# Fitting a minibinder to an Rrf2 family regulator

A binder for this site on an Rrf2 family transcriptional regulator faced a problem of mixed chemistry. A largely hydrophobic helical surface lay among polar and charged side chains, so shielding the nonpolar groups from water risked depriving the polar ones of their partners. All structures and binding outcomes here were computed rather than measured.

Target sequence: MKISTRGRYALRMMLDLAEHYSDEYISLKEISKRQDISKKYMEQIIPMLNQGHLLRTAKGQHGGYRLARLPREITLREVVSCAEGGINIIDCLADEVNQCPRAETCMTLPIWEGLNKTINDYLESYTLQDILDRQASDMGTYVI

Starting binder sequence: SRRSRGDSEADRERLEDVIEFLEDILEFANRFGGNRELARKLERYLEIFRRMLERIKEREKRRRKRRRRG

A model of the two together, with the target as the first chain:
């Protein structure tokens, strides 16, 4: 598994909404312009972010998107997990491991579980606000 | 147990994907800092998986050599 284009663009979209956090909704046109991500591509990402309860939406002329919670309340793990459909590095980390077809993989399962936990813990240790604070200190980076 | 060639290639590809993912995370860690203990754990895992990949590549070399000699 690798951080896909979807995961990177989801983070850029969420960071854009975090940077411009307010009570007002932001249109996809505005986000698309600032982030140079096509409106069509963002429309593919939005359902996953909504399913993860990361966005609020509004319809109409002044509609659009905003964060569902404060930037300090949303972690990188939440964003990446929603965009990637979970963070599991091998199939054997699924619910059932009755018959592992790969004996070597089964014998090393504790290593894979440890890695998976470490990745999730690392991503959980950052909020969107943490990224914004570092960007302001380091002359602004637009994307991860 | 029985292993097909496709299973061995899938194992190597998964390991390569995980290594690339760890490299991406560690590049992020170098840029943003923080949580160095977790970053060091990830570096240790990267080293372990690189060694595993090297062993798989050596086994594949020996198999190809045997087939060419056959």
């Amino acid at each position: 598994m690798k951080i896909s284009t979807r995961g990177r663009y989801a983070l850029r979209m969420m960071l854009d909404l975090a940077e411009h956090y307010s009570d007002e909704y932001i249109s996809l046109k505005e986000i698309s312009k600032r982030q140079d991500i096509s409106k069509k591509y963002m429309e593919q990402i939005i359902p996953m972010l909504n399913q993860g309860h990361l966005l609020r939406t509004a319809k109409g002329q002044h509609g659009g998107y905003r964060l569902a919670r404060l930037p300090r309340e949303i972690t990188l793990r939440e964003v990446v997990s929603c965009a990637e459909g979970g963070i599991n590095i091998i199939d054997c980390l699924a619910d059932e491991v009755n018959q592992c077809p790969r004996a070597e993989t089964c014998m090393t399962l504790p290593i894979w579980e440890g890695l998976n936990k470490t990745i999730n813990d690392y991503l959980e240790s950052y909020t969107l606000q943490d990224i914004l604070d570092r960007q302001a200190s380091d002359m602004g980076t637009y994307v991860i | 147990s029985r292993r097909s060639r496709g299973d061995s290639e899938a194992d190597r590809e998964r390991l390569e994907d995980v290594i690339e993912f760890l490299e991406d995370i560690l590049e992020f860690a170098n840029r943003f800092g923080g949580n160095r203990e977790l970053a060091r754990k990830l570096e240790r895992y990267l080293e372990i998986f690189r060694r595993m990949l090297e062993r798989i590549k050596e086994r594949e070399k020996r198999r190809r050599k045997r087939r060419r000699r056959g």

The 70-residue binder laid two helices, joined by a short loop, across the site. Each mutant was made from the current lead, initially this starting design, and compared with it.

## 1. G70Q

The binder's C-terminal Gly70 had no lasting contact with the target. Once G70Q was made, the binder was predicted to grip about as tightly as the current lead. Gln70 found no partner either. Elsewhere, binder Arg55 gained a salt bridge to target Glu104 without evident benefit, and the substitution was not kept.

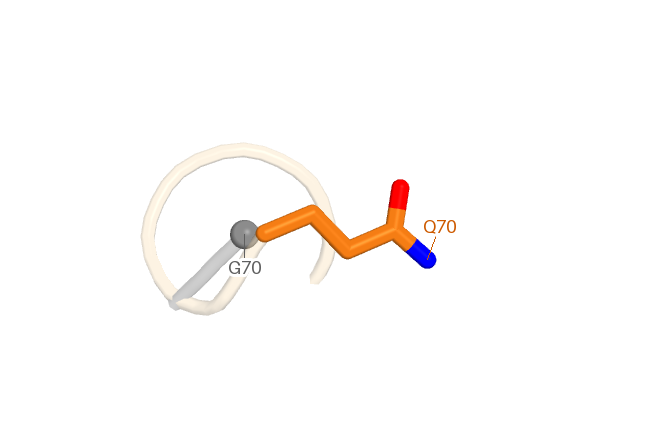
G70Q, with the old binder overlaid on the new pose, has no target residue near enough to draw; close-ups show the old side chain in gray, the new in orange and target residues in blue. Here and below, any dashes link polar atoms that lie close in one sampled model; the text goes by what most predictions agree on, which may be fewer bonds.

## 2. F49W

Phe49, in the binder's second helix, rested against target Ile111, Trp112 and Leu115. The predicted outcome of F49W was a steep decline in binding. No reliable pose emerged, and phenylalanine stayed. The larger indole ring may have been too bulky for this hydrophobic patch.

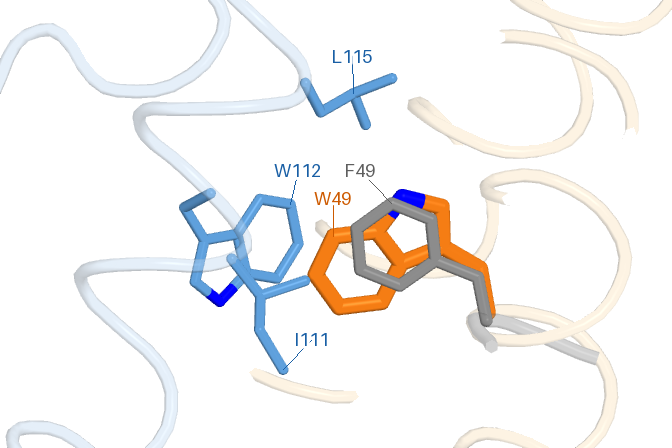
F49W is shown with target Ile111, Trp112 and Leu115.

## 3. F49E

F49E put an acidic side chain in place of the same ring beside target Ile111, Trp112 and Leu115. This mutant was predicted to be a weaker binder and was discarded. Its pose was uncertain, but a carboxylate would be poorly solvated among these nonpolar groups. Together with the tryptophan result, this suggested that both size and hydrophobicity mattered.

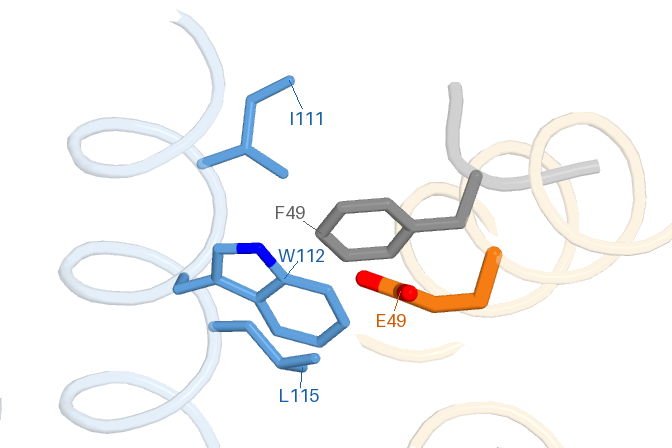
F49E is shown beside target Ile111, Trp112 and Leu115.

## 4. L42K

Leu42, also in the binder's second helix, touched target Thr118, Ile119 and Tyr122. For L42K, binding was expected to be far weaker than the current lead's. The mutant could not be placed with confidence and was dropped. Lysine probably brought a charge into the interface core with no acid to compensate it.

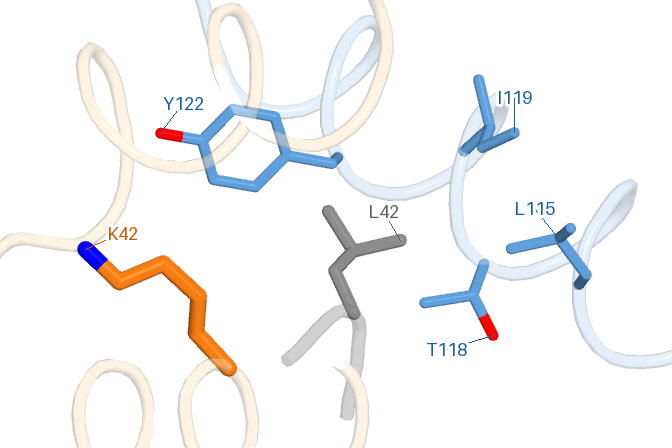
L42K, overlaid on the earlier design's pose, is shown with target Leu115, Thr118, Ile119 and Tyr122.

## 5. F21V

Phe21, in the binder's first helix, bridged target Met1, Lys2 and Ile3 to Ile119. When it came to F21V, predicted binding got worse. No dependable pose was found, and the lead stood. Valine remained hydrophobic but was probably too short to cover the same surface, and its β-branching is also less favorable in a helix.

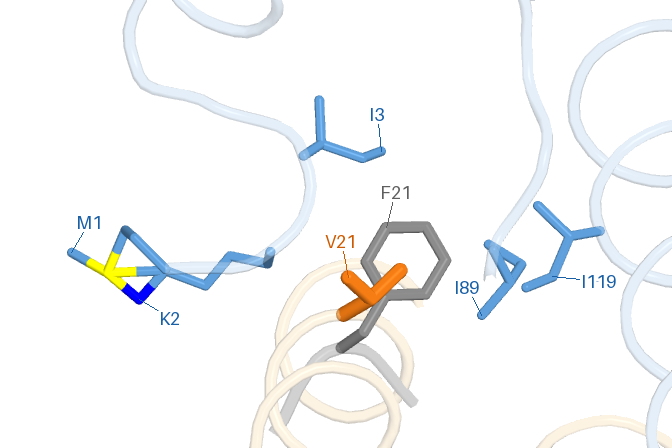
F21V is shown with target Met1, Lys2, Ile3, Ile89 and Ile119.

## 6. R36E

Arg36, at the start of the binder's second helix, had no steady partner on the target. The charge reversal R36E was predicted to preserve affinity. Glu36 was likewise unengaged, suggesting that this charge mattered little at the interface. The lead kept its arginine.

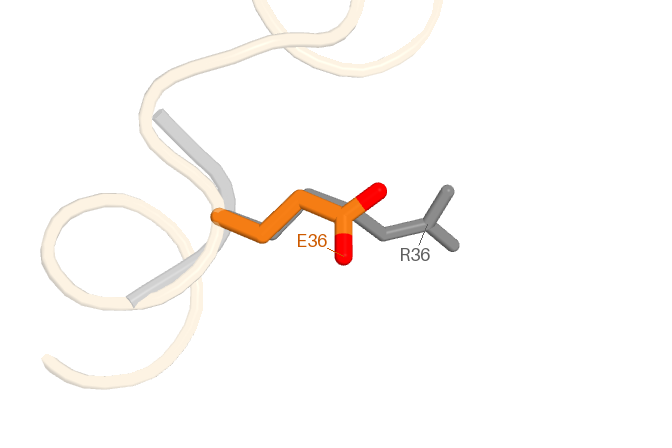
R36E is shown with no target residue close enough to draw.

## 7. A10Q

Ala10, early in the binder's first helix, made no persistent target contact. With A10Q in place, the modelled grip was about as tight as the current lead's. The longer glutamine formed no stable interaction and presumably stayed in solvent. It was not carried forward.

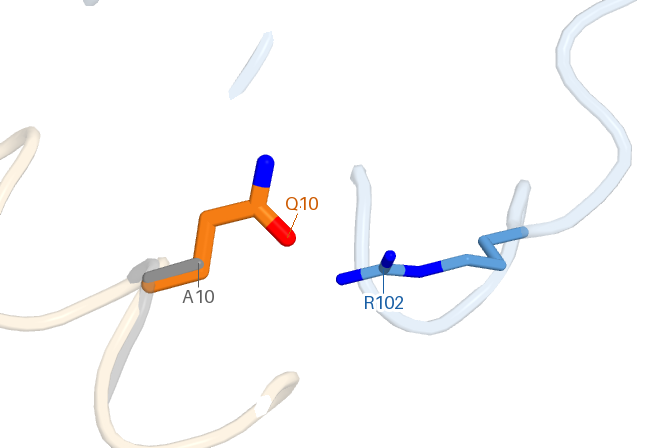
A10Q is shown with target Arg102.

## 8. F21H

F21H exchanged the binder ring that met target Met1, Lys2, Ile3 and Ile119 for an imidazole. The computed result was a large decline in binding. The pose was unreliable, and Phe21 was retained. Histidine kept aromaticity but was smaller and more polar, while valine had kept hydrophobicity without the reach. The position seemed to need a broad nonpolar surface.

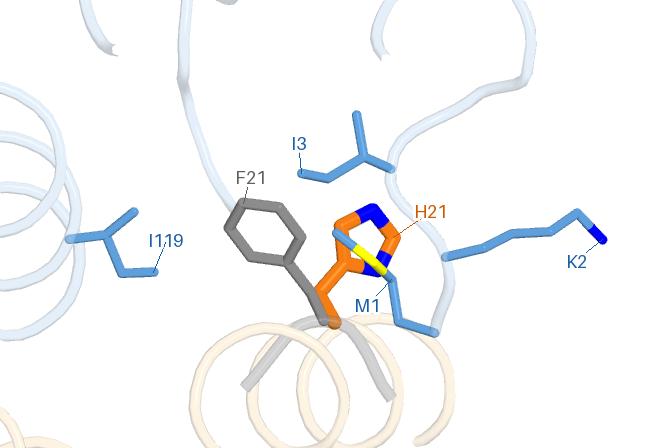
F21H is shown with target Met1, Lys2, Ile3 and Ile119.

## 9. N35R

Asn35, in the loop between the binder's helices, touched target Tyr122 and hydrogen-bonded to Ser125. The N35R mutant was predicted to be a stronger binder, and it became the current lead.

Arg35 lay along target Tyr122, Ser125 and Tyr126, hydrogen-bonded to both the side chain and backbone of Ser125, and formed a salt bridge with Asp130. Binder Phe32 also gained contact with target Gln135. Arginine probably suited this border because its long stem could cover the tyrosines while its charged tip reached an acid that asparagine had not.

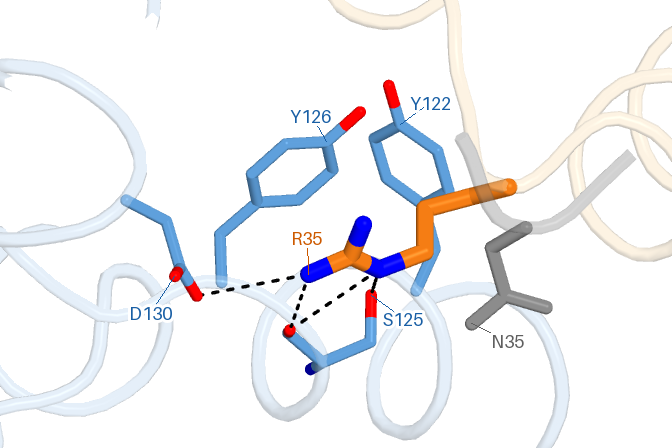
N35R is shown with target Tyr122, Ser125, Tyr126 and Asp130.

## 10. L22W

Leu22, in the binder's first helix, nestled against target Leu115 and Ile119. For L22W, the expectation was much weaker binding than the current lead's. No trustworthy pose resulted, and leucine stayed. Although tryptophan is hydrophobic, its rigid bulk probably could not fit between the closely apposed helices.

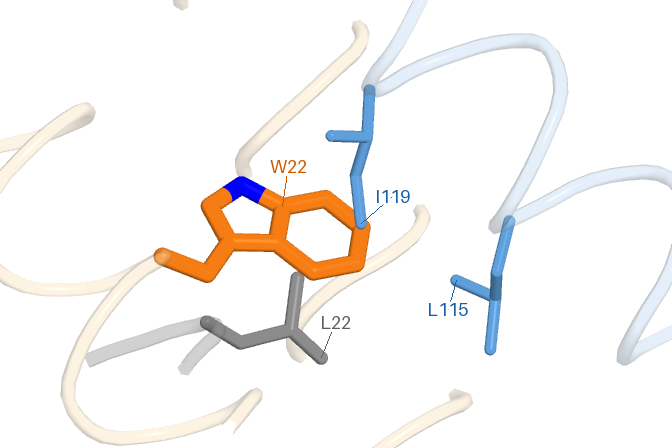
L22W is shown with target Leu115 and Ile119.

## 11. L42K

L42K was tried again, now alongside Arg35, with binder Leu42 still touching target Thr118, Ile119 and Tyr122. Predicted binding got much worse. The mutant again lacked a credible pose and was rejected. The added loop contacts apparently could not offset the cost of a charge in the core.

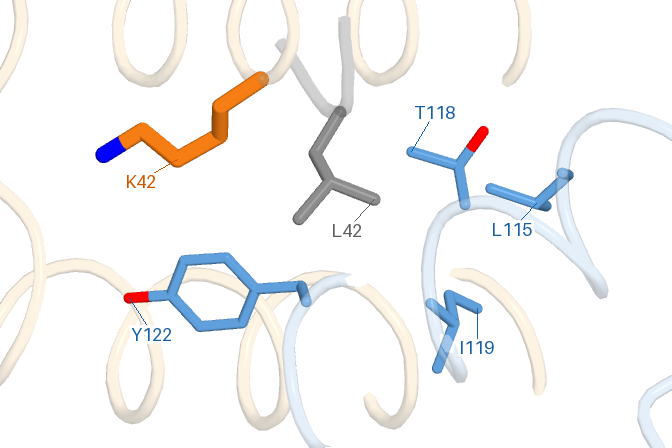
L42K, laid onto the earlier design's pose, is shown with target Leu115, Thr118, Ile119 and Tyr122.

## 12. R3P

Arg3, in the binder's N-terminal tail, had formed a salt bridge with target Glu104 in the starting design but had no steady partner in the current lead. R3P was classed as affinity-preserving in the prediction. Pro3 made no stable contact, and binder Phe32 lost its contact with target Gln135 at no apparent cost. The tail seemed to contribute little, and the lead was unchanged.

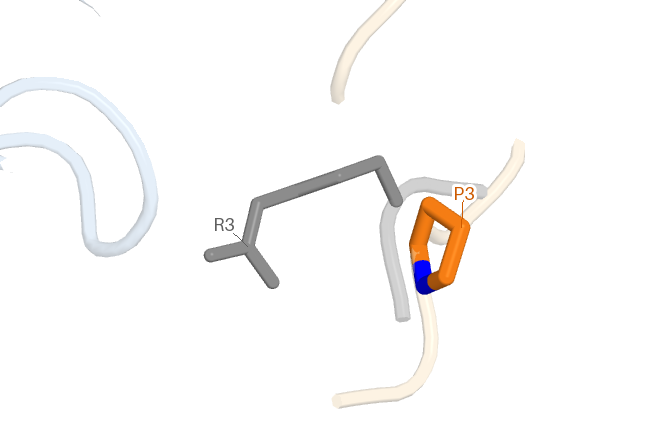
R3P, with the old binder overlaid on the new pose, has no target residue close enough to draw.

## 13. F49W

F49W was revisited in the Arg35 background, where binder Phe49 still met target Ile111, Trp112 and Leu115. Once it was made, the binder was predicted to grip far more loosely than the current lead. The pose was again doubtful, and the mutant was set aside. The repeated result supported the inference that this patch had little room for a larger ring.

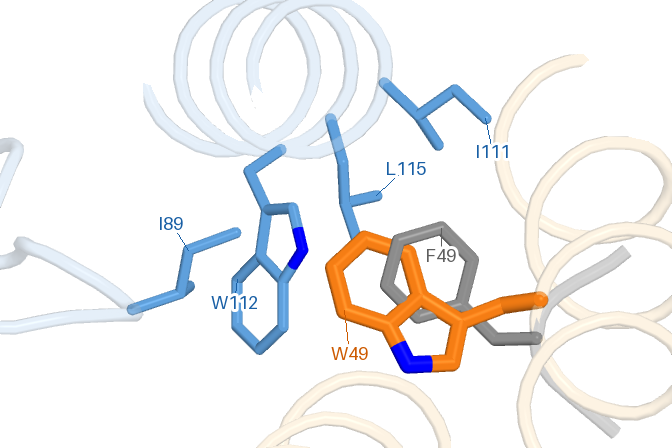
F49W is shown with target Ile89, Ile111, Trp112 and Leu115.

## 14. Y45I

Tyr45, in the binder's second helix, lay over target Ile111, Gly114 and Leu115. The modelled outcome of Y45I was a sharp decline in binding. No convincing pose was obtained, and tyrosine was kept. Glycine leaves a shallow hollow on a helix, which a flat ring could probably cover better than the shorter, branched isoleucine.

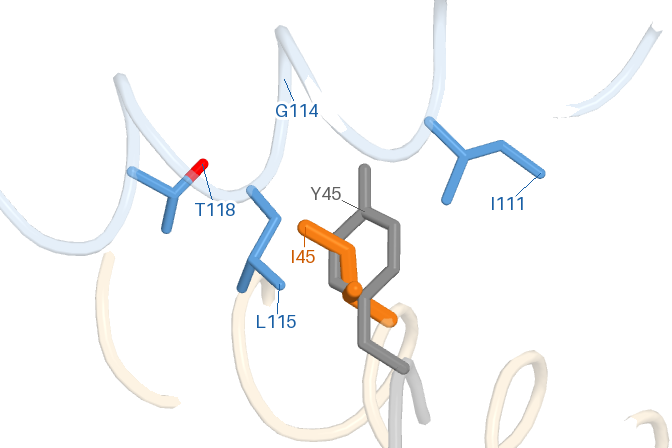
Y45I is shown with target Ile111, Gly114, Leu115 and Thr118.

## 15. R3W

R3W placed a large aromatic group at binder Arg3, which had no lasting target contact in the current lead. The mutant was predicted to be about as effective a binder. Trp3 touched target Asp95, but a peripheral contact with an acid probably buried little nonpolar surface. Like proline, tryptophan was tolerated but not adopted.

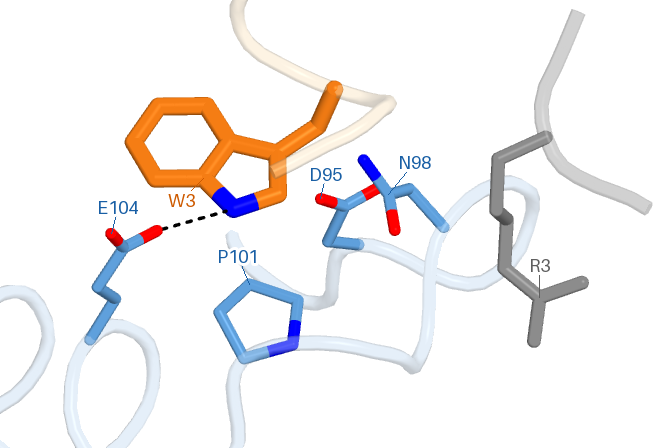
R3W, with the old binder laid onto the new pose, is shown with target Asp95, Asn98, Pro101 and Glu104.

## 16. D7E

Asp7, near the start of the binder's first helix, formed a salt bridge with target Arg102. For D7E, binding was expected to be on par with the current lead's. The longer Glu7 only grazed Arg102, which suggested that this outlying ion pair was worth little. Aspartate remained.

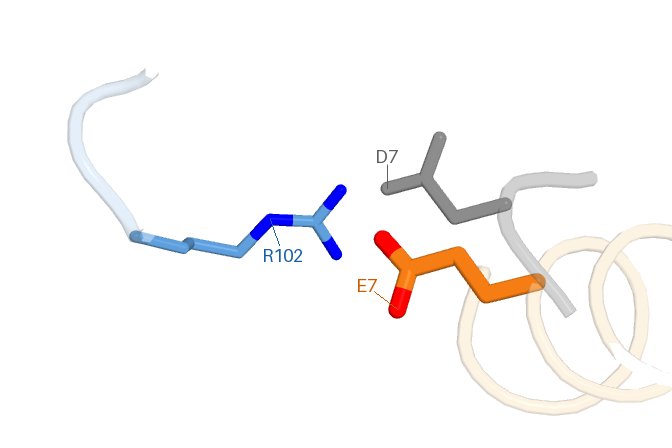
D7E is shown with target Arg102.

## 17. R35V

Binder Arg35 lay against target Tyr122 and Tyr126, hydrogen-bonded to Ser125 and paired with Asp130. With R35V, predicted binding became far worse. The pose could not be trusted, and arginine stayed. Valine offered neither asparagine's hydrogen bonding nor arginine's additional reach and charge, so this position probably needed a polar group able to engage the target.

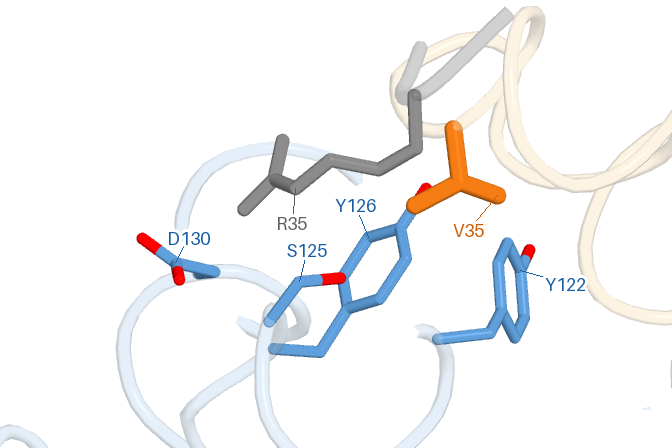
R35V, overlaid on the earlier design's pose, is shown with target Tyr122, Ser125, Tyr126 and Asp130.

## 18. F32M

Phe32, at the end of the binder's first helix, touched target Ile131, Arg134 and Gln135, and made a backbone hydrogen bond to Arg134. F32M was predicted to enhance affinity greatly, and it became the current lead.

Met32 kept the contacts with target Ile131 and Arg134 and added Tyr126, but lost Gln135 and the hydrogen bond. Binder Gly33 also lost its backbone hydrogen bond to target Tyr126. Flexible methionine may have settled between Tyr126 and Ile131 more easily than a rigid ring, although the contacts alone did not explain so large a gain.

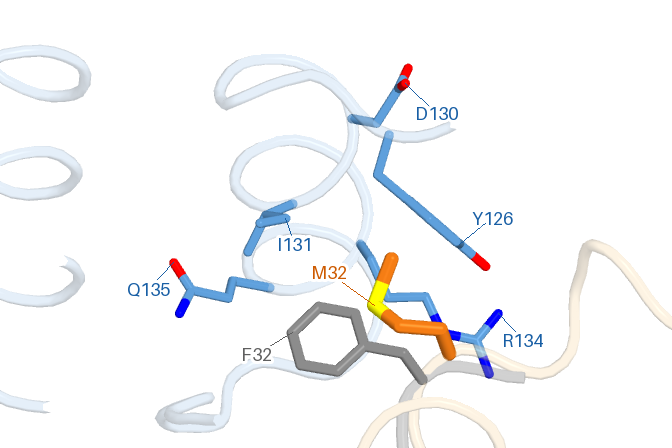
F32M is shown with target Tyr126, Asp130, Ile131, Arg134 and Gln135.

## What this target wants from a binder

The best design carried N35R and F32M. It had a confidently modelled interface and was predicted to bind far better than the starting design.

Final binder sequence: SRRSRGDSEADRERLEDVIEFLEDILEFANRMGGRRELARKLERYLEIFRRMLERIKEREKRRRKRRRRG

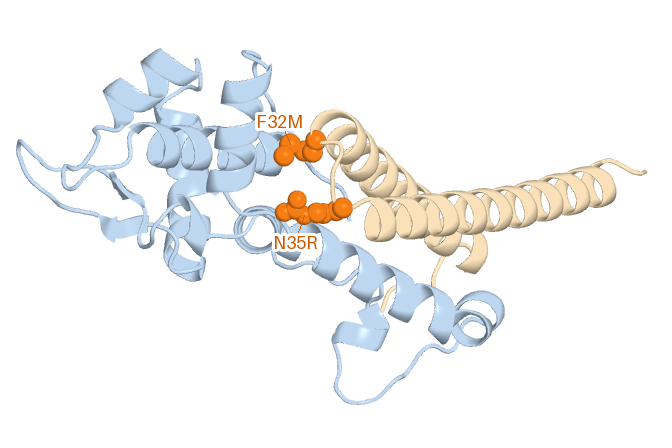
The final complex shows the target in pale blue, the binder in pale orange and the side chains that differ from the start as orange spheres.

The predictions favored a closely fitted hydrophobic core. Binder Phe21 supplied a broad nonpolar ring between the target's N-terminus and Ile119, while Leu22 and Leu42 provided medium-sized aliphatic groups around target Leu115, Ile119 and Tyr122. Binder Tyr45 and Phe49 covered the target surface from Ile111 to Leu115 with single aromatic rings. Binder Leu15, Val18, Ile25 and Phe28 also made nonpolar contacts, but their preferences went untested.

Near the binder's loop, the predictions favored long, flexible side chains: methionine at 32 against target Tyr126 and Ile131, and arginine at 35 to reach target Ser125 and Asp130. Substitutions at binder positions 3, 7, 10, 36 and 70 made little predicted difference.

The changes to avoid, by these predictions, were tryptophan at binder positions 22 and 49, lysine at 42, glutamate at 49, valine or histidine at 21, isoleucine at 45 and valine at 35.